Fitting a minibinder to a ChrR-like cupin domain

The site on this ChrR-like cupin domain-containing protein from Gammaproteobacteria poses a mixed chemical problem. Built largely of loops, it sets acidic side chains and exposed backbone beside methionine, proline and isoleucine. A binder must cover the nonpolar groups while giving the polar ones partners in place of water.

Target sequence: MRKLKSNVLIKLLLVMVCSSSLAAERDFTIVQLDEFEWDENSTEIQRQNIYSSPDQEGFYVYRVRFPEGGSTMPHSHSMERHVTVIEGTWYAGADASHDMNRATPITPGGFMIHPPGAVHFDGAIDGYVVVEIKGIGPVTTTEVEIER

Starting binder sequence: MEELKEELRREAERIAERLREMYREAKAAGDPEAMRRVRELYFELYTVARGLGLEISDEMREVAGRIGLSFS

The predicted pose of the binder on its target:
Amino acid sequence: MRKLKSNVLIKLLLVMVCSSSLAAERDFTIVQLDEFEWDENSTEIQRQNIYSSPDQEGFYVYRVRFPEGGSTMPHSHSMERHVTVIEGTWYAGADASHDMNRATPITPGGFMIHPPGAVHFDGAIDGYVVVEIKGIGPVTTTEVEIER
Amino acid sequence: MEELKEELRREAERIAERLREMYREAKAAGDPEAMRRVRELYFELYTVARGLGLEISDEMREVAGRIGLSFS
Repeated sequence: MRKLKSNVLIKLLLVMVCSSSLAAERDFTIVQLDEFEWDENSTEIQRQNIYSSPDQEGFYVYRVRFPEGGSTMPHSHSMERHVTVIEGTWYAGADASHDMNRATPITPGGFMIHPPGAVHFDGAIDGYVVVEIKGIGPVTTTEVEIER
Repeated sequence: MEELKEELRREAERIAERLREMYREAKAAGDPEAMRRVRELYFELYTVARGLGLEISDEMREVAGRIGLSFS
């Protein structure tokens, strides 16, 4: 009976099991809310990518900060986009009017899907707004004439 | 026809630049209502330019960004 060879095999197997379990821990990405470095004094709309970008093929995630009174002009996107409100009250319009006073208010945790080709405009009225946008790119944007 | 459109485009750029200056003044004065009115005037200028078939210049687009408007 060759007990010495059996013990060496058991020790080698244990090393392999430990090594493989440690290698699985490095794929997580974590971004805390306070890690977004917005310029809070800017009057411009700001964008920060979390994963990829909307002009690349495949899944993307980014955030948009609207300053108080900032908004998008009427437009549409070639692809479906999913929007979650992170901070503030986001006002979303589903036409070409750009009538921000008639836009739908959506509060933090609220969610909206922009269908492909759907005309919309959106932004902030009182205070700033942060939203998160997700979808499948590449996304093209079409400017739309205003309808009054 | 193309000469007239180019003249109108240049005039739209001049008006947009004046709106940017008015916006800076309103912000410096701490006057959010004046800032809002400048954005509304920019939007009307944009609407007229698009209705006339004018291309929106890079200069006009930069002004929009400076006053918190976006084309996308």

The 72-residue binder has three helices and a C-terminal loop. All structures and effects on binding described here come from computation, not from measurement. Each mutant is made from and compared with the parent sequence, meaning the best design so far, and its mutations are kept only if it ranks higher.

The first mutant is Arg39Lys/Tyr46Val, in helix 2. Binder Arg39 hydrogen-bonds to the backbone of target Gly69, and Tyr46 lies against target Met73 and Ile146. The mutant ranks lower. No reliable bound structure emerges; shorter reach at 39 and lost aromatic surface at 46 are both plausible causes.

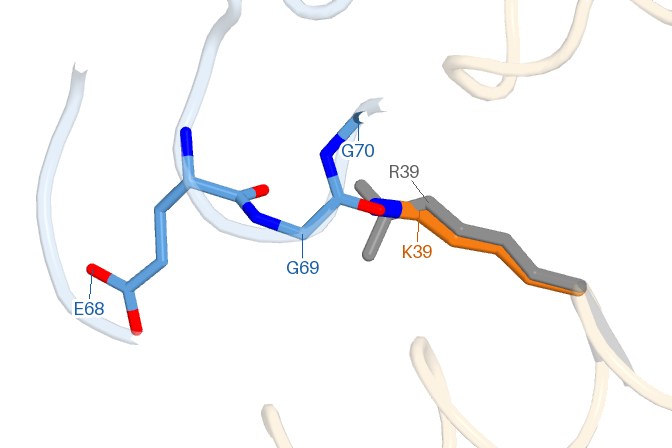
Arg39Lys is laid onto the parent's pose near target Glu68, Gly69 and Gly70, with the old side chain gray, the new one orange and target residues blue. Dashes in these pictures mark polar contacts in a single prediction; a bond that most other predictions lack is treated as absent in the text.

Arg66Glu reverses a charge in helix 3, where the arginine forms a salt bridge with target Glu44 and a backbone hydrogen bond to target Thr43. The modelled interface improves, and Glu66 joins the parent sequence. The backbone bond survives, the salt bridge goes, and binder Tyr23 trades packing for a hydrogen bond to target Thr43. These contacts do not clearly explain the gain.

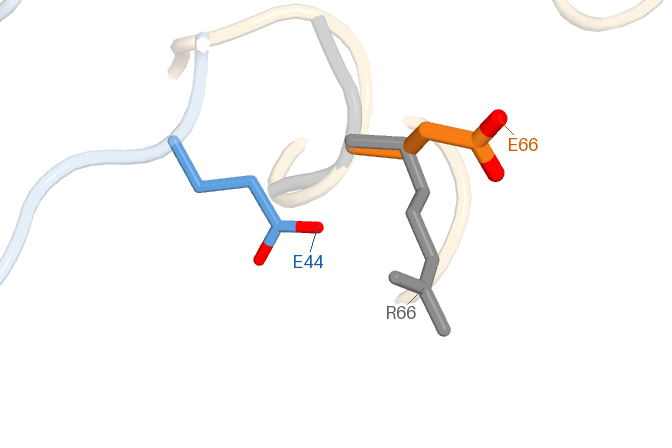
Arg66Glu is shown beside target Glu44.

Phe43Val/Phe71Val replaces two rings that touch target Met73, the first also meeting target His98 and the second target Glu143. This mutant ranks far lower and cannot be placed with confidence. Valines are probably too short to cover the methionine and its surroundings.

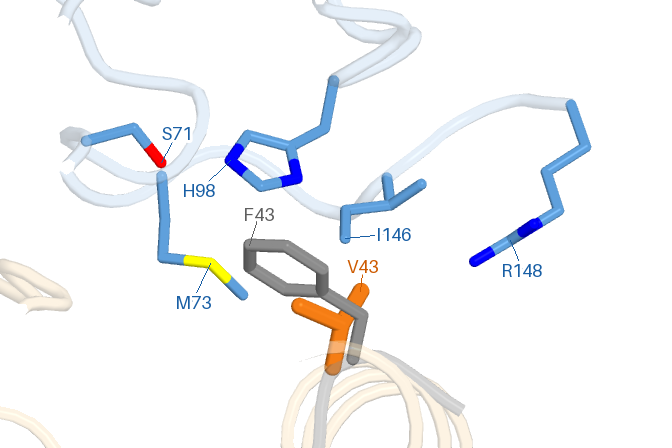
Phe43Val is shown with target Met73, His98 and Ile146.

In Tyr46Asp/Ile67Asn/Ser70Phe, the original tyrosine covers target Met73 and Ile146, and the isoleucine grazes target Thr43. The serine hydrogen-bonds to target Arg47 and pairs its backbone with target Ser71 and Met73. The modelled interface deteriorates sharply, leaving no dependable pose. A carboxylate facing nonpolar side chains could be costly, but the three effects cannot be separated.

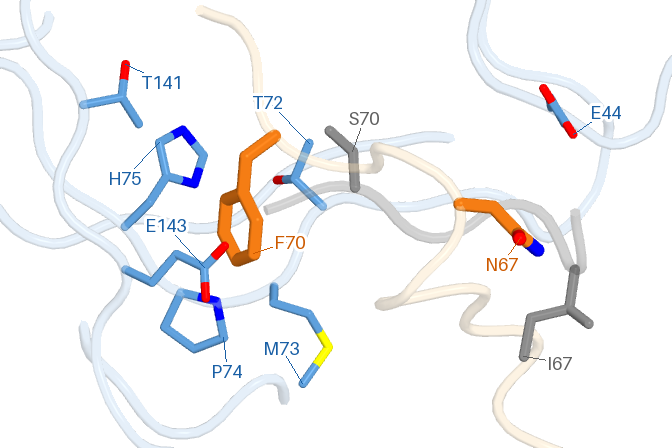
Ser70Phe and Ile67Asn appear with target Glu44, Thr72, Met73 and His75.

Lys27Arg/Gly65Arg alters helices 1 and 3. In the parent, the lysine rests on target Thr43 and the glycine hardly reaches target Glu44. The mutant ranks far higher, and both arginines are carried forward. Binder Arg27 adds a hydrogen bond to the backbone of target Asn41, while Arg65 lies along target Glu44. Either may help, since arginine offers long reach, hydrogen-bond donors and a charge suited to an acidic loop.

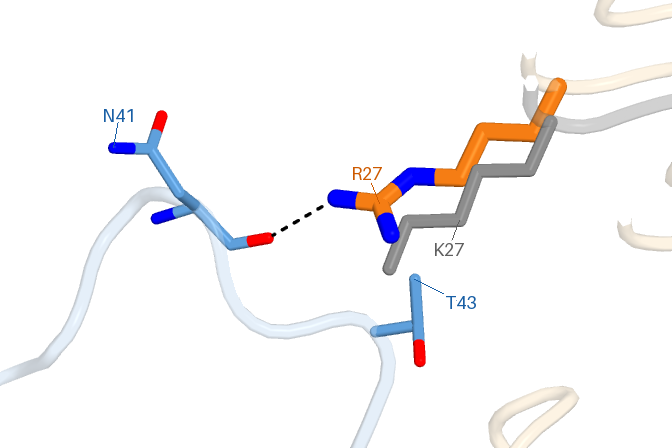
Lys27Arg is shown with target Asn41 and Thr43.

Arg27Gln puts a neutral amide in place of the arginine contacting target Asn41 and Thr43. The modelled interface deteriorates. Glutamine only brushes these residues, which suggests it is too short to hold the hydrogen bond.

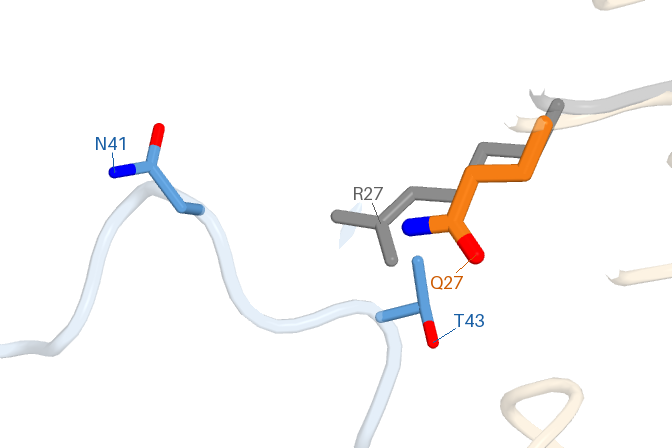
Arg27Gln appears beside target Asn41 and Thr43.

Phe43Gln/Ser72Ile changes a ring seated among target Met73, Pro74, Ser97, His98 and Ile146, and a terminal serine that touches target Thr141 and bonds through its backbone to target Arg47. The result ranks far lower. Binder Gln43 hydrogen-bonds to target His98 and Arg148, but both it and binder Tyr42 lose target Met73, and the terminal backbone bond disappears. The new polar contacts apparently cannot repay these losses.

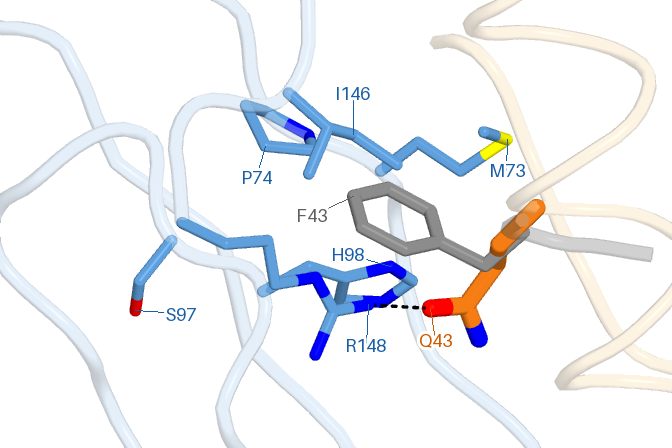
Phe43Gln is shown among target Met73, His98, Ile146 and Arg148.

Phe71His exchanges the loop ring lying between target Met73 and Glu143. The modelled interface improves, so His71 enters the parent sequence. Histidine keeps both contacts, and binder Leu69 gains contact with target Met73 as binder Tyr46 loses it. A polar ring may better suit this boundary between a nonpolar side chain and a carboxylate.

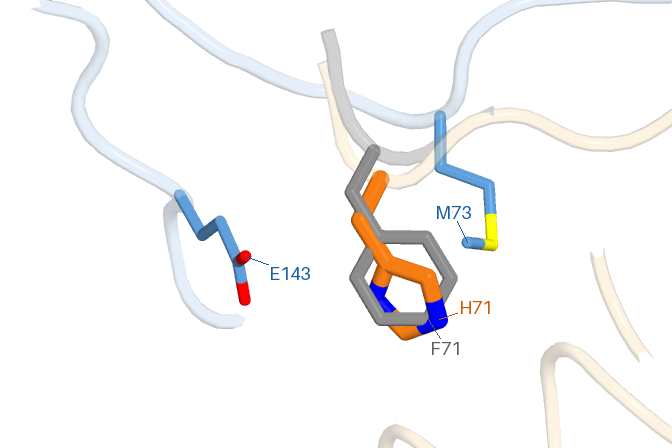
Phe71His is shown with target Met73 and Glu143.

Ser72Ile is next made alone. In this parent the serine touches target Thr141, and its backbone bonds to target His75. The mutant ranks far lower. Isoleucine meets target Thr141 and Glu143, but the hydrogen bond vanishes and binder His71 loses its packing. The branched side chain seems to displace the end of the loop.

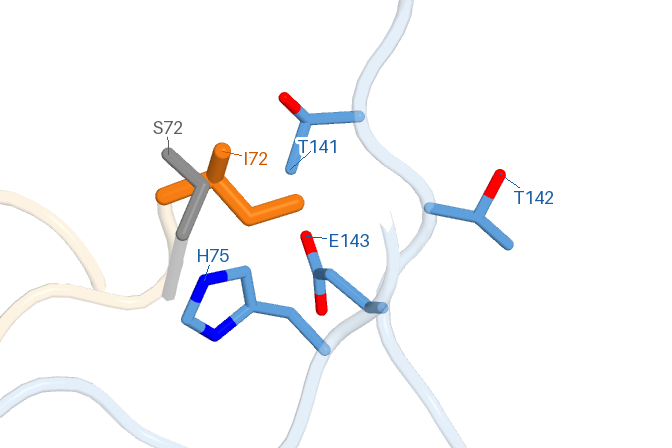
Ser72Ile appears with target His75, Thr141 and Glu143.

Arg50Pro replaces a helix 2 residue that forms a salt bridge with target Glu143 and leans on target Glu145. The modelled interface deteriorates greatly, with no trustworthy placement of the binder. Proline removes the charge and lacks the amide hydrogen a helix uses, so both attraction and local shape may suffer.

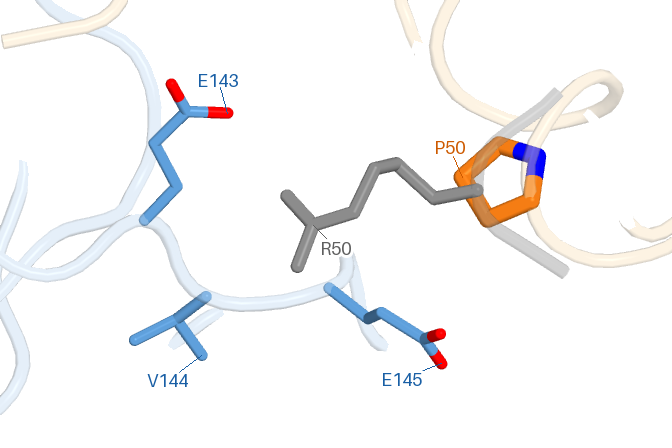
Arg50Pro is shown near target Glu143, Val144 and Glu145.

With Arg39Tyr, an aromatic side chain replaces the arginine bonded to the backbone of target Gly69. This ranks far lower, and its binding geometry is uncertain. Together with the earlier lysine-containing mutant, it suggests that this loop prefers arginine's flexible reach and spread of donors.

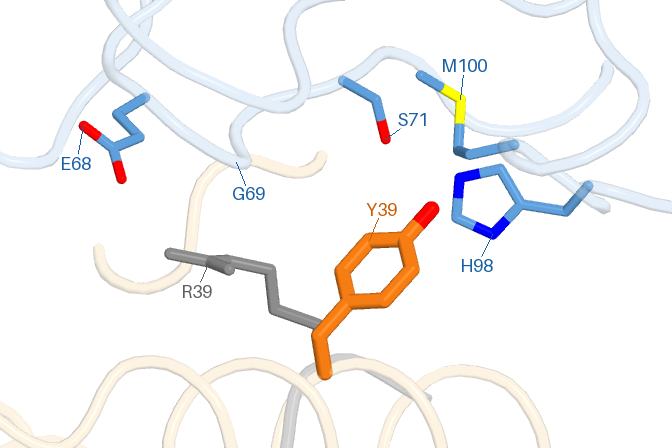
Arg39Tyr is overlaid on the parent's pose near target Glu68, Gly69 and His98.

Arg27Lys restores the starting residue opposite target Asn41 and Thr43 while leaving binder Arg65 in place. The modelled interface deteriorates. Lysine still touches the threonine but misses the bond to the asparagine backbone. Arginine at 27 therefore contributes in its own right, probably through geometry, since the charge is unchanged.

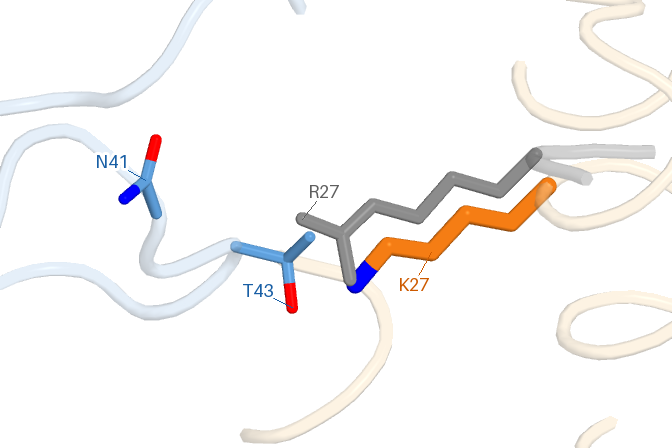
Arg27Lys is shown against target Asn41 and Thr43.

Arg65Asn/Gly68Ser changes the arginine lying on target Glu44 and the loop glycine whose backbone pairs with target Thr43 and Ser71. The mutant ranks far lower and yields no convincing complex. A side chain at 68 may crowd the close backbone approach, although losing the arginine could also matter.

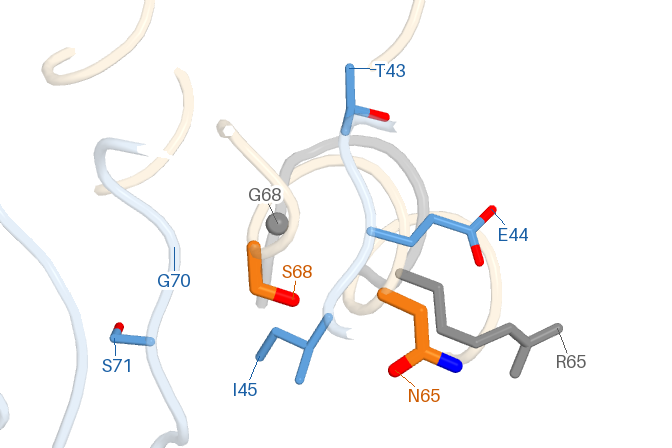
Gly68Ser and Arg65Asn are laid onto the parent's pose beside target Thr43, Glu44 and Ser71.

In Glu7Arg/Ser70Leu/Ser72Ile, the glutamate has no lasting target contact. Binder Ser70 pairs with the backbone of target Ser71 and Met73, and binder Ser72 meets target His75 and Thr141. The modelled interface deteriorates markedly. The new arginine stays uninvolved, and leucine keeps the pairing while reaching target Ile45, but isoleucine again loses the terminal hydrogen bond. Given its effect alone, Ser72Ile could account for much of the decline.

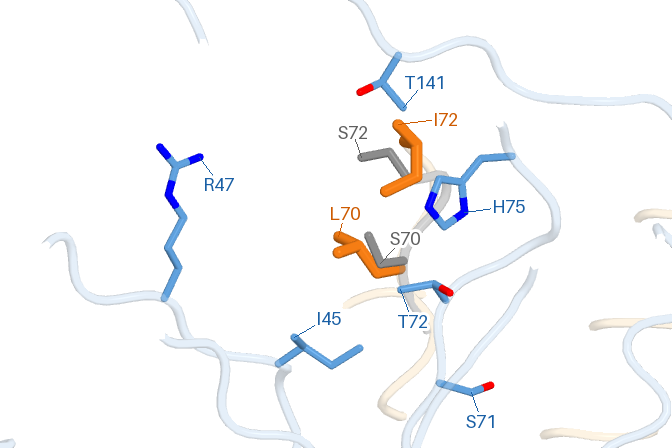
Ser70Leu and Ser72Ile appear with target Ile45, Thr72, His75 and Thr141.

Phe43Leu substitutes an aliphatic side chain for the ring in the patch around target Met73, His98 and Ile146. It ranks lower. Leucine retains those contacts but not target Pro74 or Ser97, and binder Arg50 loses its salt bridge to target Glu143. The patch seems to need the ring's breadth as well as its hydrophobicity.

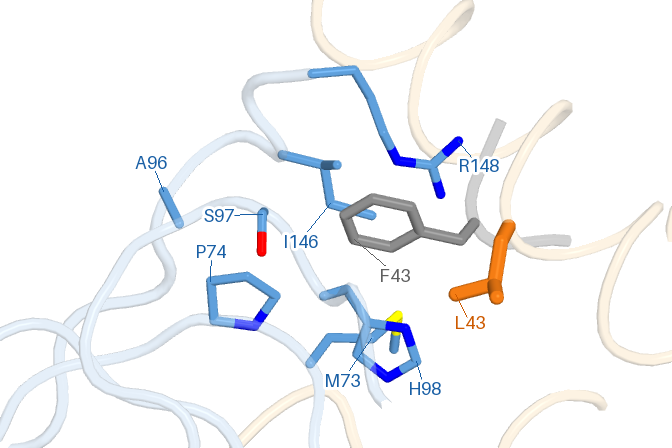
Phe43Leu is shown among target Met73, Pro74, Ser97, His98 and Ile146.

Ser70Phe, now alone, enlarges the residue that touches target Thr72 and pairs with target Ser71 and Met73. The modelled interface deteriorates. The pairing persists and the ring reaches target Glu44, Ile45 and Pro67, but binder Tyr23 and Arg27 lose their hold on the loop around target Thr43. The added bulk appears to gain local packing at the expense of helix 1.

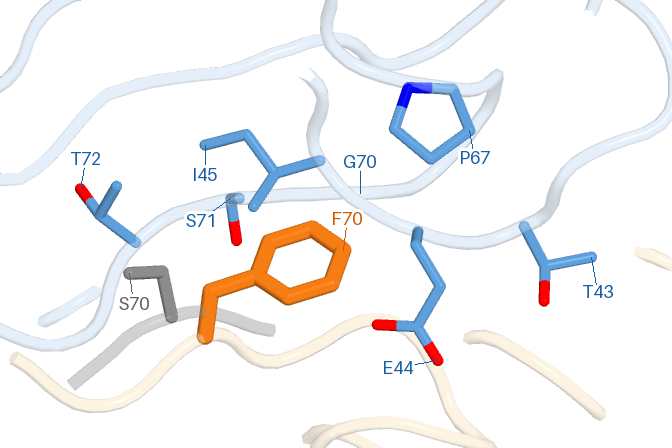
Ser70Phe appears with target Glu44, Ile45, Pro67, Gly70 and Ser71.

Arg27Tyr places a ring where arginine bonds to target Asn41 and rests on target Thr43. The mutant ranks lower. Tyrosine keeps only the threonine contact, so, as with glutamine and lysine, the missing hydrogen bond is the likely cause.

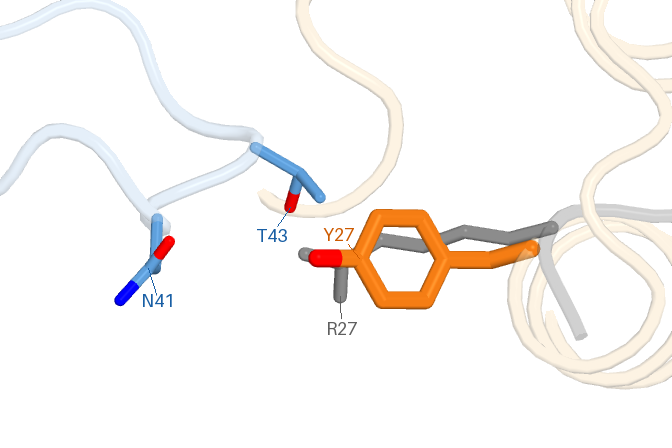
Arg27Tyr is shown next to target Asn41 and Thr43.

Phe43Thr/Gly68Asp/Ser72Thr alters the ring on target Met73 and His98, the glycine paired with target Thr43 and Ser71, and the serine at target His75 and Thr141. The modelled interface deteriorates severely, and no bound arrangement is reliable. Lost nonpolar surface and a crowded loop may both contribute.

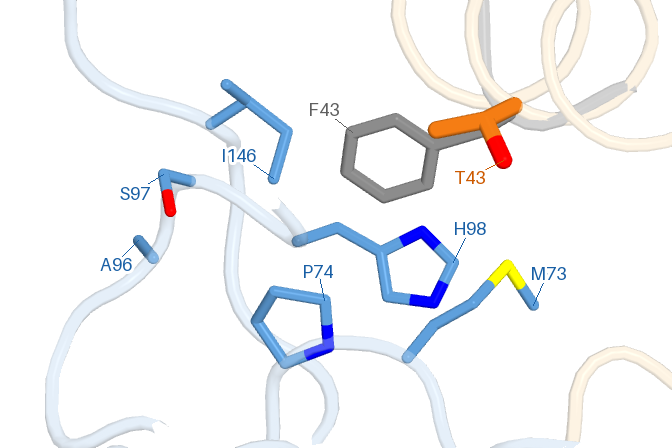
Phe43Thr is overlaid on the parent's pose among target Met73, Pro74, His98 and Ile146.

Tyr23Phe/Pro32Lys/Thr47Ile changes a tyrosine on target Thr43, a proline without steady target contact and a threonine on target Ile146. The mutant ranks higher, and all three mutations are kept. Binder Phe23 preserves the threonine contact, Lys32 forms a salt bridge with target Glu68, and Ile47 spans target Ile146 and Arg148. The charge pair and wider packing are plausible contributors, though neither is isolated.

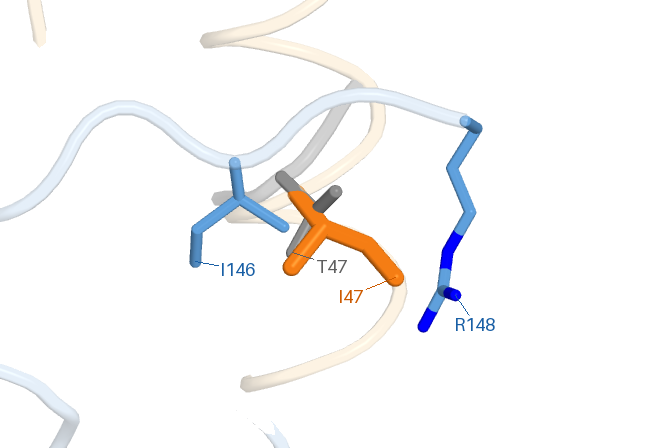
Thr47Ile is shown with target Ile146 and Arg148.

This design is the best of the series. It carries Tyr23Phe/Lys27Arg/Pro32Lys/Thr47Ile/Gly65Arg/Arg66Glu/Phe71His, ranks far higher than the start and has a confidently predicted interface.

Final binder sequence: MEELKEELRREAERIAERLREMFREARAAGDKEAMRRVRELYFELYIVARGLGLEISDEMREVAREIGLSHS

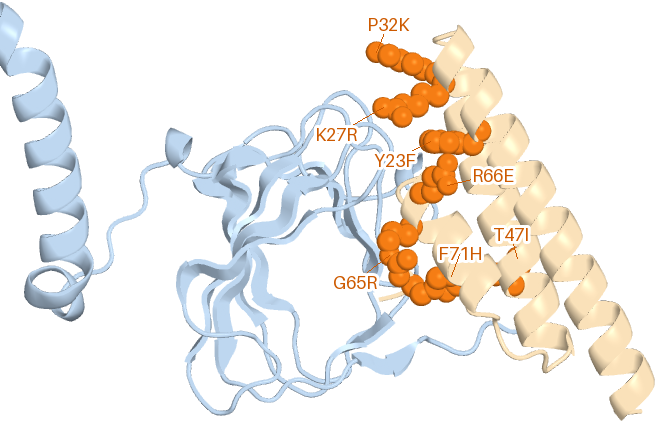
The final complex shows the target in pale blue and the binder in pale orange, with side chains that differ from the start as orange spheres.

The predictions favor a nonpolar center with a largely basic rim. Binder Phe43 covers the patch around target Met73, Pro74 and Ile146, supported by binder Tyr42, Tyr46, Ile47 and Leu69. Binder Arg27 and Arg39 donate hydrogen bonds to target backbone, while binder Lys32, Arg50, Arg61 and Arg65 face target glutamates. Positive charge is not preferred everywhere, since glutamate outranks arginine at binder position 66.

In the binder's terminal loop, the predictions favor backbone pairing through Gly68 and Ser70, a polar ring at 71 and a small serine at 72, although the final model keeps only that serine's contact with target Thr141. They argue against shrinking binder Phe43, replacing binder Arg27 or Arg39, putting proline at 50, and adding bulk at 70 or 72, where new contacts can cost existing ones.